# Designing a helical minibinder against HPr

A serine sits in a loop just ahead of a short, largely hydrophobic helix on the phosphocarrier protein HPr from Sporomusaceae. That serine, the helix and a neighboring helix bearing an arginine formed the site for a 94-residue minibinder. All structures and binding effects described here were inferred by computation, not observed in experiments.

Target sequence: MELNLEIQNRAGLHARPAAMFSQKSNAFKSNIMIYKDGKSANAKSIISVMGLGVKKGDILLVKIDGSDAAEAGTALQKIVDEKFGEE

Starting binder: SKEEEKILKKLLDDMFEQIFEVAERFGIISEELIKKLFERALKIYKKIVEEKKKVSEKEIEKFFKDLDEIVEEVKDIKPRLVRTIEKVKKAIID

Here is the predicted structure of the unmutated complex.
């Protein structure tokens, strides 16, 4: 399963948003890989997610493989749409 | 080594998870300190893991000073986080 997430919050995937993205990813059994500008990271690792340098306005490609992939995709889309509870 | 790099990654992830939990639950640890800590941790991690370079004493000192500030705020309420911070410090020195 693949989806594209446009990052809308001011901080991007740094600090608390990175932690929230990773924690949400860890709630699912699926393998979740994220991609930006030819680089990849395991979504379940906070430091790896931060290492992508994802900023406001970036389009993040998410590849989800597993039995709960649809649920994972819905959950990740939701927190991105809600801007990780931030501005 | 690659084993040491995996351990550092896991320790940093565990530490940050606990820091955000404490910040949310108790309303302590400023967002400014968290941002600074994240930036320094990422820089150190990339230098060790991606560049395979030694981290300067000055960079280590700054990061440890930020960690000590967190320890002072949480030592009475989250001793597990204090222990995780000590493990992170040790992994970076080694």
């Amino acid at each position: 399963m693949e989806l594209n997430l446009e990052i809308q919050n001011r901080a991007g995937l740094h600090a608390r948003p990175a932690a929230m993205f990773s924690q949400k990813s860890n709630a699912f059994k699926s393998n979740i890989m994220i991609y930006k500008d030819g680089k990849s990271a395991n979504a379940k690792s906070i430091i790896s997610v931060m290492g992508l340098g994802v900023k406001k306005g970036d389009i993040l490609l998410v590849k989800i493989d597993g039995s709960d992939a649809a649920e994972a995709g819905t959950a990740l889309q939701k927190i991105v749409d809600e801007k990780f509870g931030e501005e | 080594s690659k084993e040491e790099e995996k351990i550092l990654k896991k320790l940093l992830d565990d530490m940050f998870e606990q820091i955000f939990e404490v910040a949310e639950r108790f309303g302590i640890i400023s967002e400014e300190l968290i941002k600074k800590l994240f930036e320094r941790a990422l820089k150190i991690y990339k230098k060790i893991v991606e560049e395979k370079k030694k981290v300067s004493e000055k960079e280590i000192e700054k990061f440890f000073k930020d960690l000590d500030e967190i320890v002072e705020e949480v030592k009475d309420i989250k001793p597990r986080l204090v222990r995780t911070i000590e493990k992170v410090k040790k992994a970076i020195i080694d």

The binder faced the site with its first and second helices. Each variant added one mutation to the best design so far, called the reference, and was compared with it.

## Helix 1 near target S45 and I46

The first mutation, E17→N, changed a binder glutamate that only grazed target Q23 and I46. The variant ranked about level with the reference and was not kept. Asparagine brushed the same residues, suggesting that neither length nor charge counted for much here.

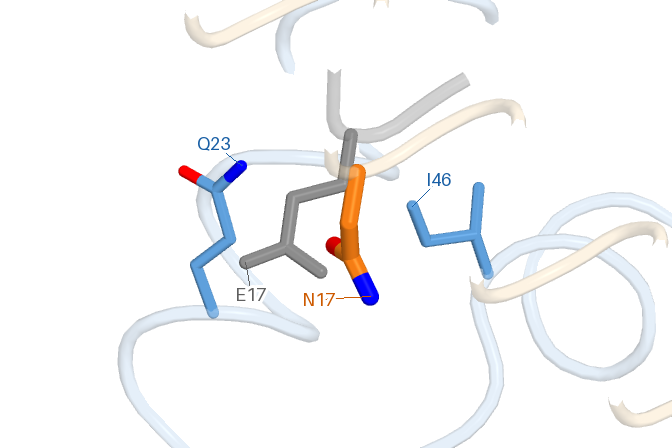
E17→N is shown with the old side chain in gray, the new one in orange, and target Q23 and I46 in blue. Here and below, any dashes link polar atoms that lie close in one sampled model; a bond that most other predictions lack is treated as absent in the text.

Binder D13 lay against target S45 and hydrogen-bonded to it and to the backbone of I46 and I47. D13→Y scored far below the reference. No reliable bound arrangement emerged, so the tyrosine's contacts were unknown. Backbone NH groups at the start of a helix often welcome a small, negatively charged acceptor, a role that a bulky ring probably could not fill.

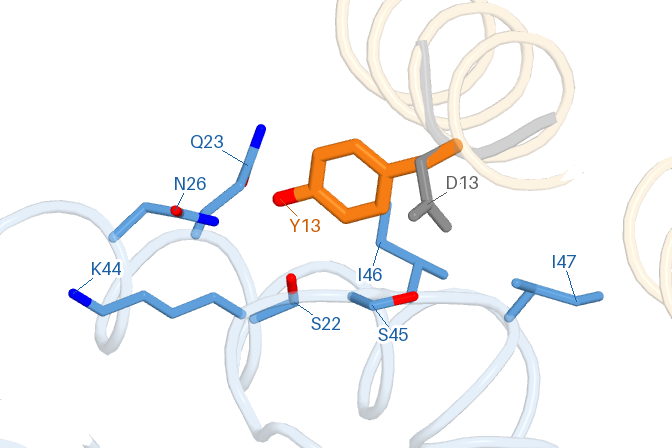
D13→Y is overlaid on the earlier design's pose, near target residues including K44, S45, I46 and I47.

D13→L replaced the same hydrogen-bonding aspartate with a nonpolar side chain of similar shape. It was computed to be strongly unfavorable, and again the binder could not be placed with confidence. Leucine's side chain cannot accept hydrogen bonds, which suggested that this position needed aspartate's chemistry as well as its compactness.

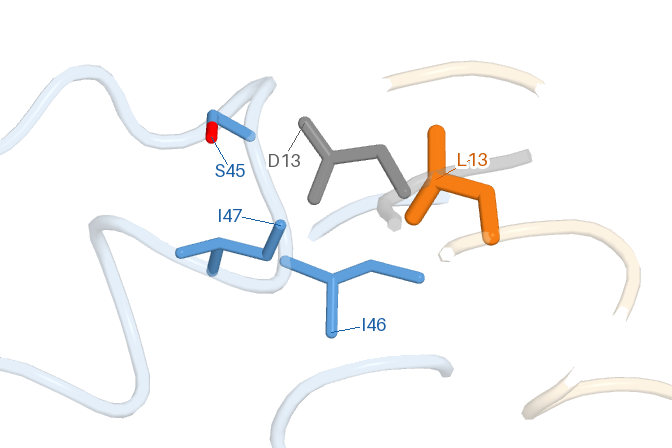
D13→L is shown beside target S45, I46 and I47.

## Helix 2 across target I47

On the binder's second helix, Y45→L changed a tyrosine that rested on target I47. This variant ranked lower than the reference. Leucine still reached I47, and binder F16 gained contact with it, while binder F38 lost target A15. The broad ring may have covered I47 better or held the helix in a more suitable position.

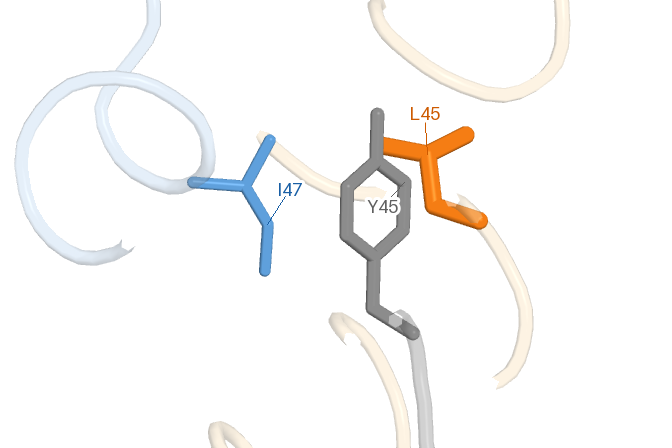
Y45→L is shown next to target I47.

Binder L42, which nestled against target I47 and M50, was the site of L42→R. The mutation was predicted to impair binding severely, and the model gave no dependable complex. A likely cause was the cost of burying a long, charged side chain among hydrophobic ones.

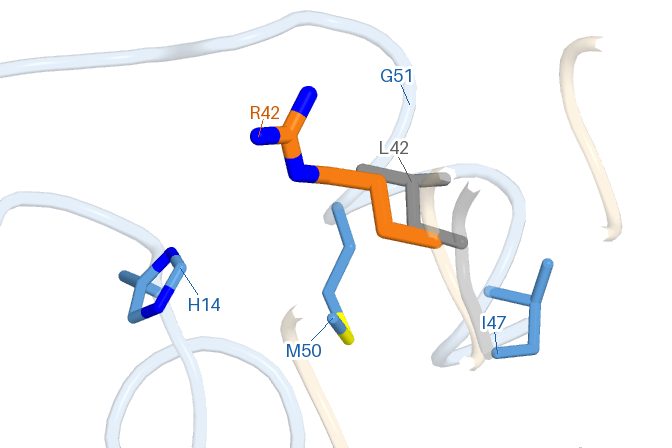
L42→R is shown with target H14, I47, M50 and G51.

## Helix 1 beside the target's arginine-bearing helix

F20→H altered a binder ring that lay across target A15, R16 and A19. The variant scored above the reference and took its place. Histidine kept only the A19 contact. Elsewhere, binder F16 gained target I47, while binder F38 lost I46 and binder L42 lost I47. These contacts did not readily explain the gain, though a smaller, more polar ring may have suited the edge of the site.

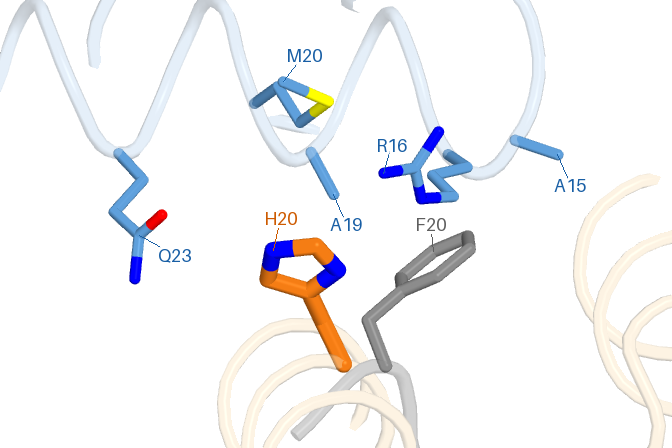
F20→H is shown among target A15, R16, A19, M20 and Q23.

With H20 carried forward, E17→N came up again, this time with the binder's glutamate only skimming target I46. Predicted binding was essentially unchanged, and E17 stayed. Asparagine made the same marginal contact, consistent with a peripheral position in both backgrounds.

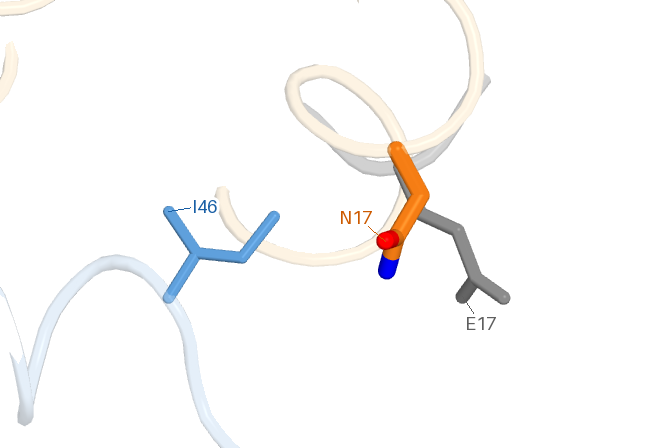
E17→N is shown near target I46.

## The hydrophobic patch around target I46, I47 and M50

In the new reference, binder L42 sat on target M50 and G51. L42→V was computed to be unfavorable. Valine held on to M50 but no longer met G51. Taken with the arginine variant, this suggested that the position needed both nonpolar character and sufficient reach.

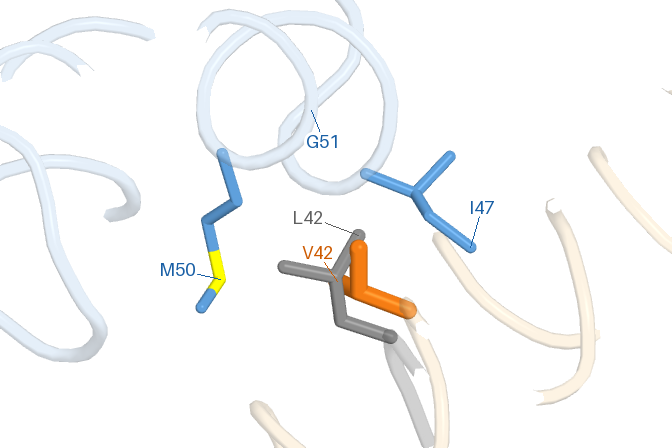
L42→V is shown against target I47, M50 and G51.

Y45→K put a flexible, charged side chain where the binder's tyrosine covered target I47. It ranked far lower than the reference and yielded no trustworthy binding geometry. Since leucine had cost less in the earlier background, hydrophobic cover for I47 seemed important, with the aromatic ring apparently providing it best.

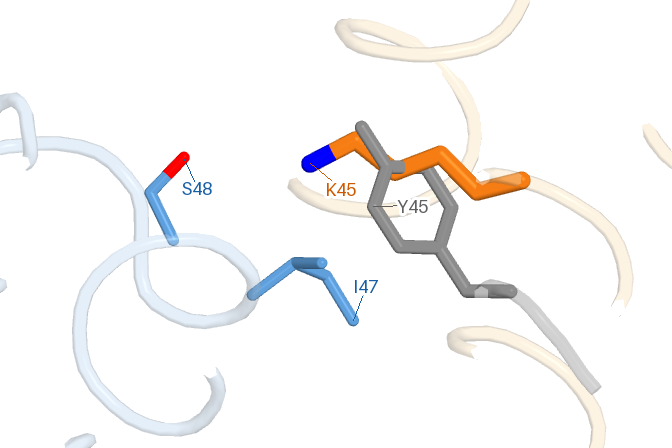
Y45→K is shown with target I47 and S48.

Back on helix 1, binder F16 leaned on target I46 and I47. F16→L was predicted to improve binding, and the design carrying L16 and H20 became the reference. Leucine retained both isoleucines. Binder D13 added packing against I47 and binder F38 reached A19 and I46, although binder K46 lost target G51. Trimming the ring may have let the neighboring side chains settle closer to the target.

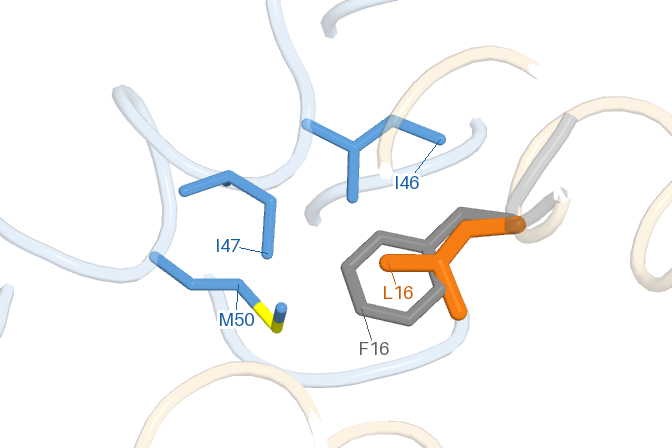
F16→L is shown facing target I46, I47 and M50.

L16→V further shortened the binder side chain spanning target I46 and I47. The variant scored far below the reference, so leucine remained. Valine touched only I46, and binder F38 lost target A19. The position appeared to have a preferred size, with phenylalanine somewhat bulky and valine too short. Valine's weaker tendency to form helices could also have contributed.

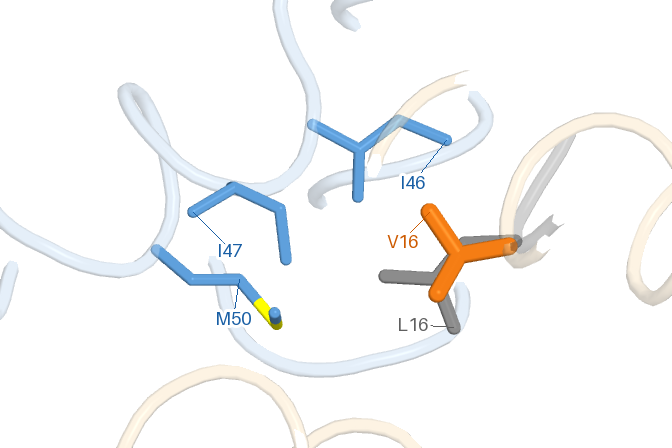
L16→V is shown alongside target I46, I47 and M50.

## Polar contacts at target R16 and S45

Binder E24 formed a salt bridge with target R16. After E24→S, the design ranked about the same, and the mutation was not adopted. Serine hydrogen-bonded to R16, binder H20 gained a hydrogen bond and packing with it, and binder I34 also came into contact. These interactions may have offset the lost charge pair, or the salt bridge may have contributed little to begin with.

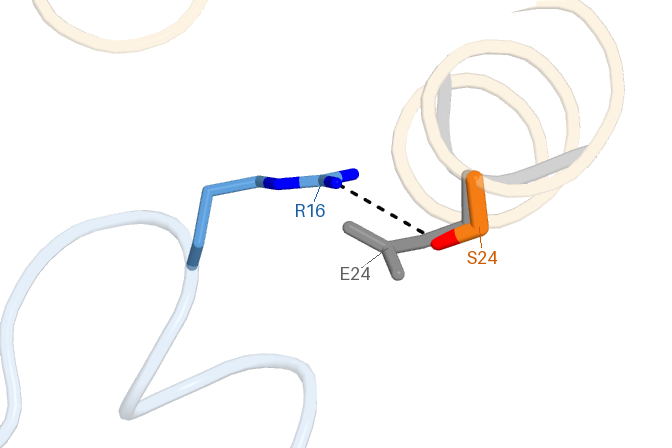
E24→S is shown opposite target R16.

D13→H returned to the binder aspartate, which now pressed against target S45 and I47 while hydrogen-bonding to S45 and the I46 and I47 backbone. The mutation was computed to be highly unfavorable. Histidine lay against S45 and I46 but kept only the backbone hydrogen bond to I46. Binder L12 and L16 lost target I47, which binder L42 gained, and binder F38 lost A19. Like tyrosine and leucine, histidine probably could not reproduce the carboxylate's fit at the start of the helix.

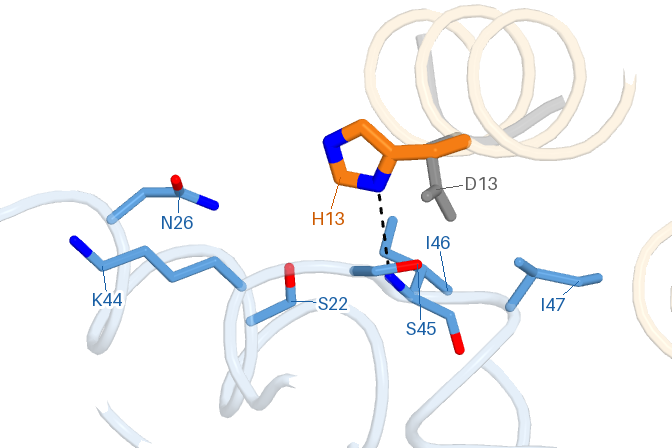
D13→H is shown with nearby target residues, including K44, S45, I46 and I47.

## The surface from target A15 to Q23

F38→V changed a residue on binder helix 2 that bridged target A15, A19, I46 and M50. It was predicted to impair binding greatly. Only the M50 contact survived, suggesting that it took a large side chain to span both segments of the target site.

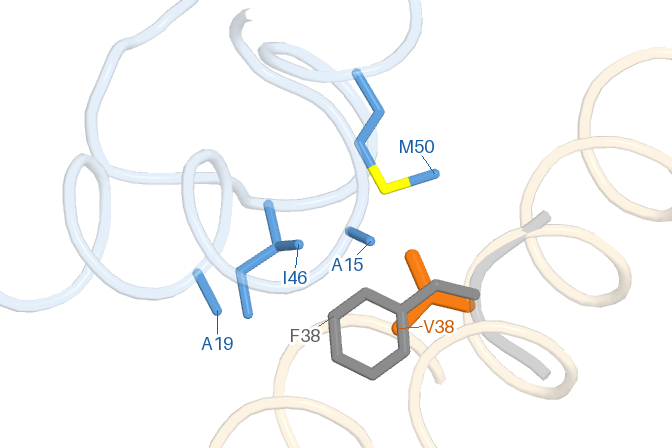
F38→V is shown amid target A15, A19, I46 and M50.

A turn earlier on that helix, binder K35 made glancing contact with target A15. K35→Y scored on a par with the reference and was left behind. The tyrosine rested on target H14, but this new contact brought no clear predicted benefit, perhaps because it lay at the rim.

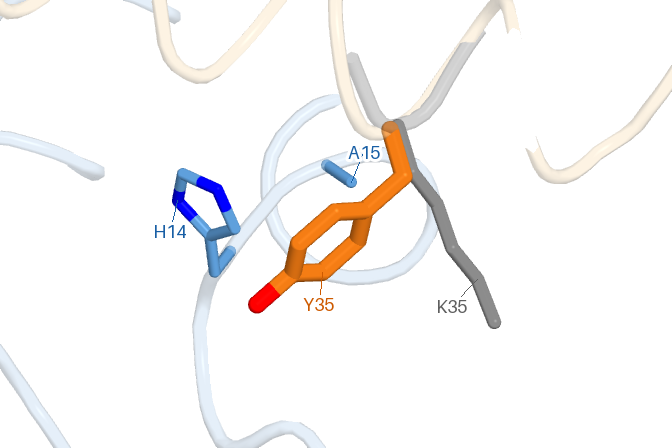
K35→Y is shown by target H14 and A15.

E31→Q removed the charge from a binder glutamate that scarcely reached target R16. The computed effect was neutral, and the reference stood. Glutamine had no persistent target contact, and the original attraction to R16 had presumably been weak.

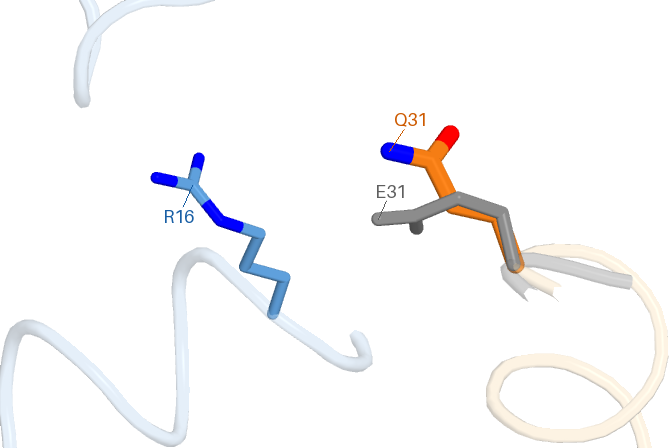
E31→Q is shown with target R16.

On helix 1, E21→D shortened a binder side chain that just brushed target Q23. The ranking hardly moved, so E21 was retained. Aspartate did not engage the target consistently, which suggested that the faint Q23 contact was dispensable.

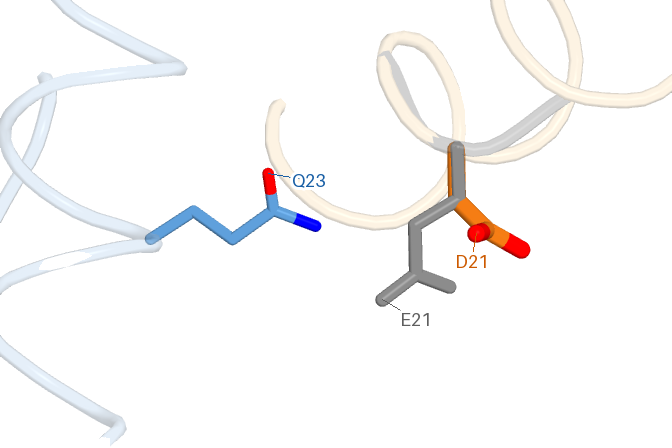
E21→D is shown near target Q23.

## The whole interface

The best design overall carried F20→H and F16→L. It ranked far higher than the starting binder, and its interface was predicted with confidence.

Final binder: SKEEEKILKKLLDDMLEQIHEVAERFGIISEELIKKLFERALKIYKKIVEEKKKVSEKEIEKFFKDLDEIVEEVKDIKPRLVRTIEKVKKAIID

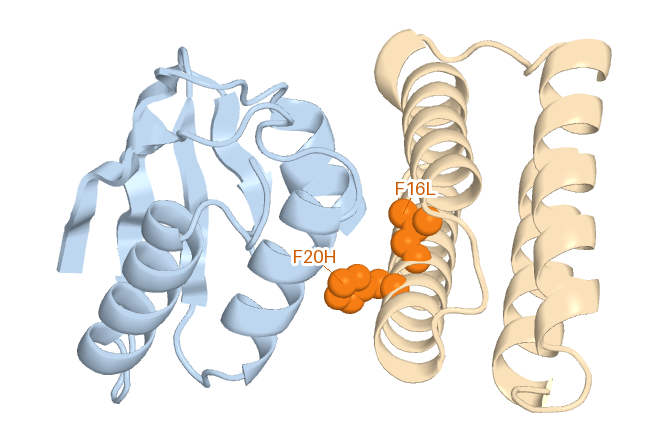
The final complex is shown with the target in pale blue, the binder in pale orange, and the side chains from F16→L and F20→H as orange spheres.

Against this target, the predictions favored a compact polar anchor beside well-fitted hydrophobic side chains. The anchor was binder D13, hydrogen-bonded to target S45 and the backbone of I46 and I47, and none of its tested replacements came close. Around it, the preferred binder residues were a medium-sized leucine at 16 on target I46 and I47, a large phenylalanine at 38 spanning A15, A19, I46 and M50, a leucine at 42 reaching M50 and G51, and an aromatic tyrosine at 45 over I47. Binder L12 also touched I47 and binder K9 hydrogen-bonded to target S48, but neither was varied.

Toward the edge, the predictions preferred histidine to phenylalanine at binder position 20 and accepted either glutamate or serine at 24, opposite target R16. The substitutions tried at binder positions 17, 21, 31 and 35 made little difference. The changes to avoid, as computed, were replacing the aspartate at 13, placing a positive charge at 42 or 45, trading the ring at 45 for leucine, and shrinking 16, 38 or 42 to valine.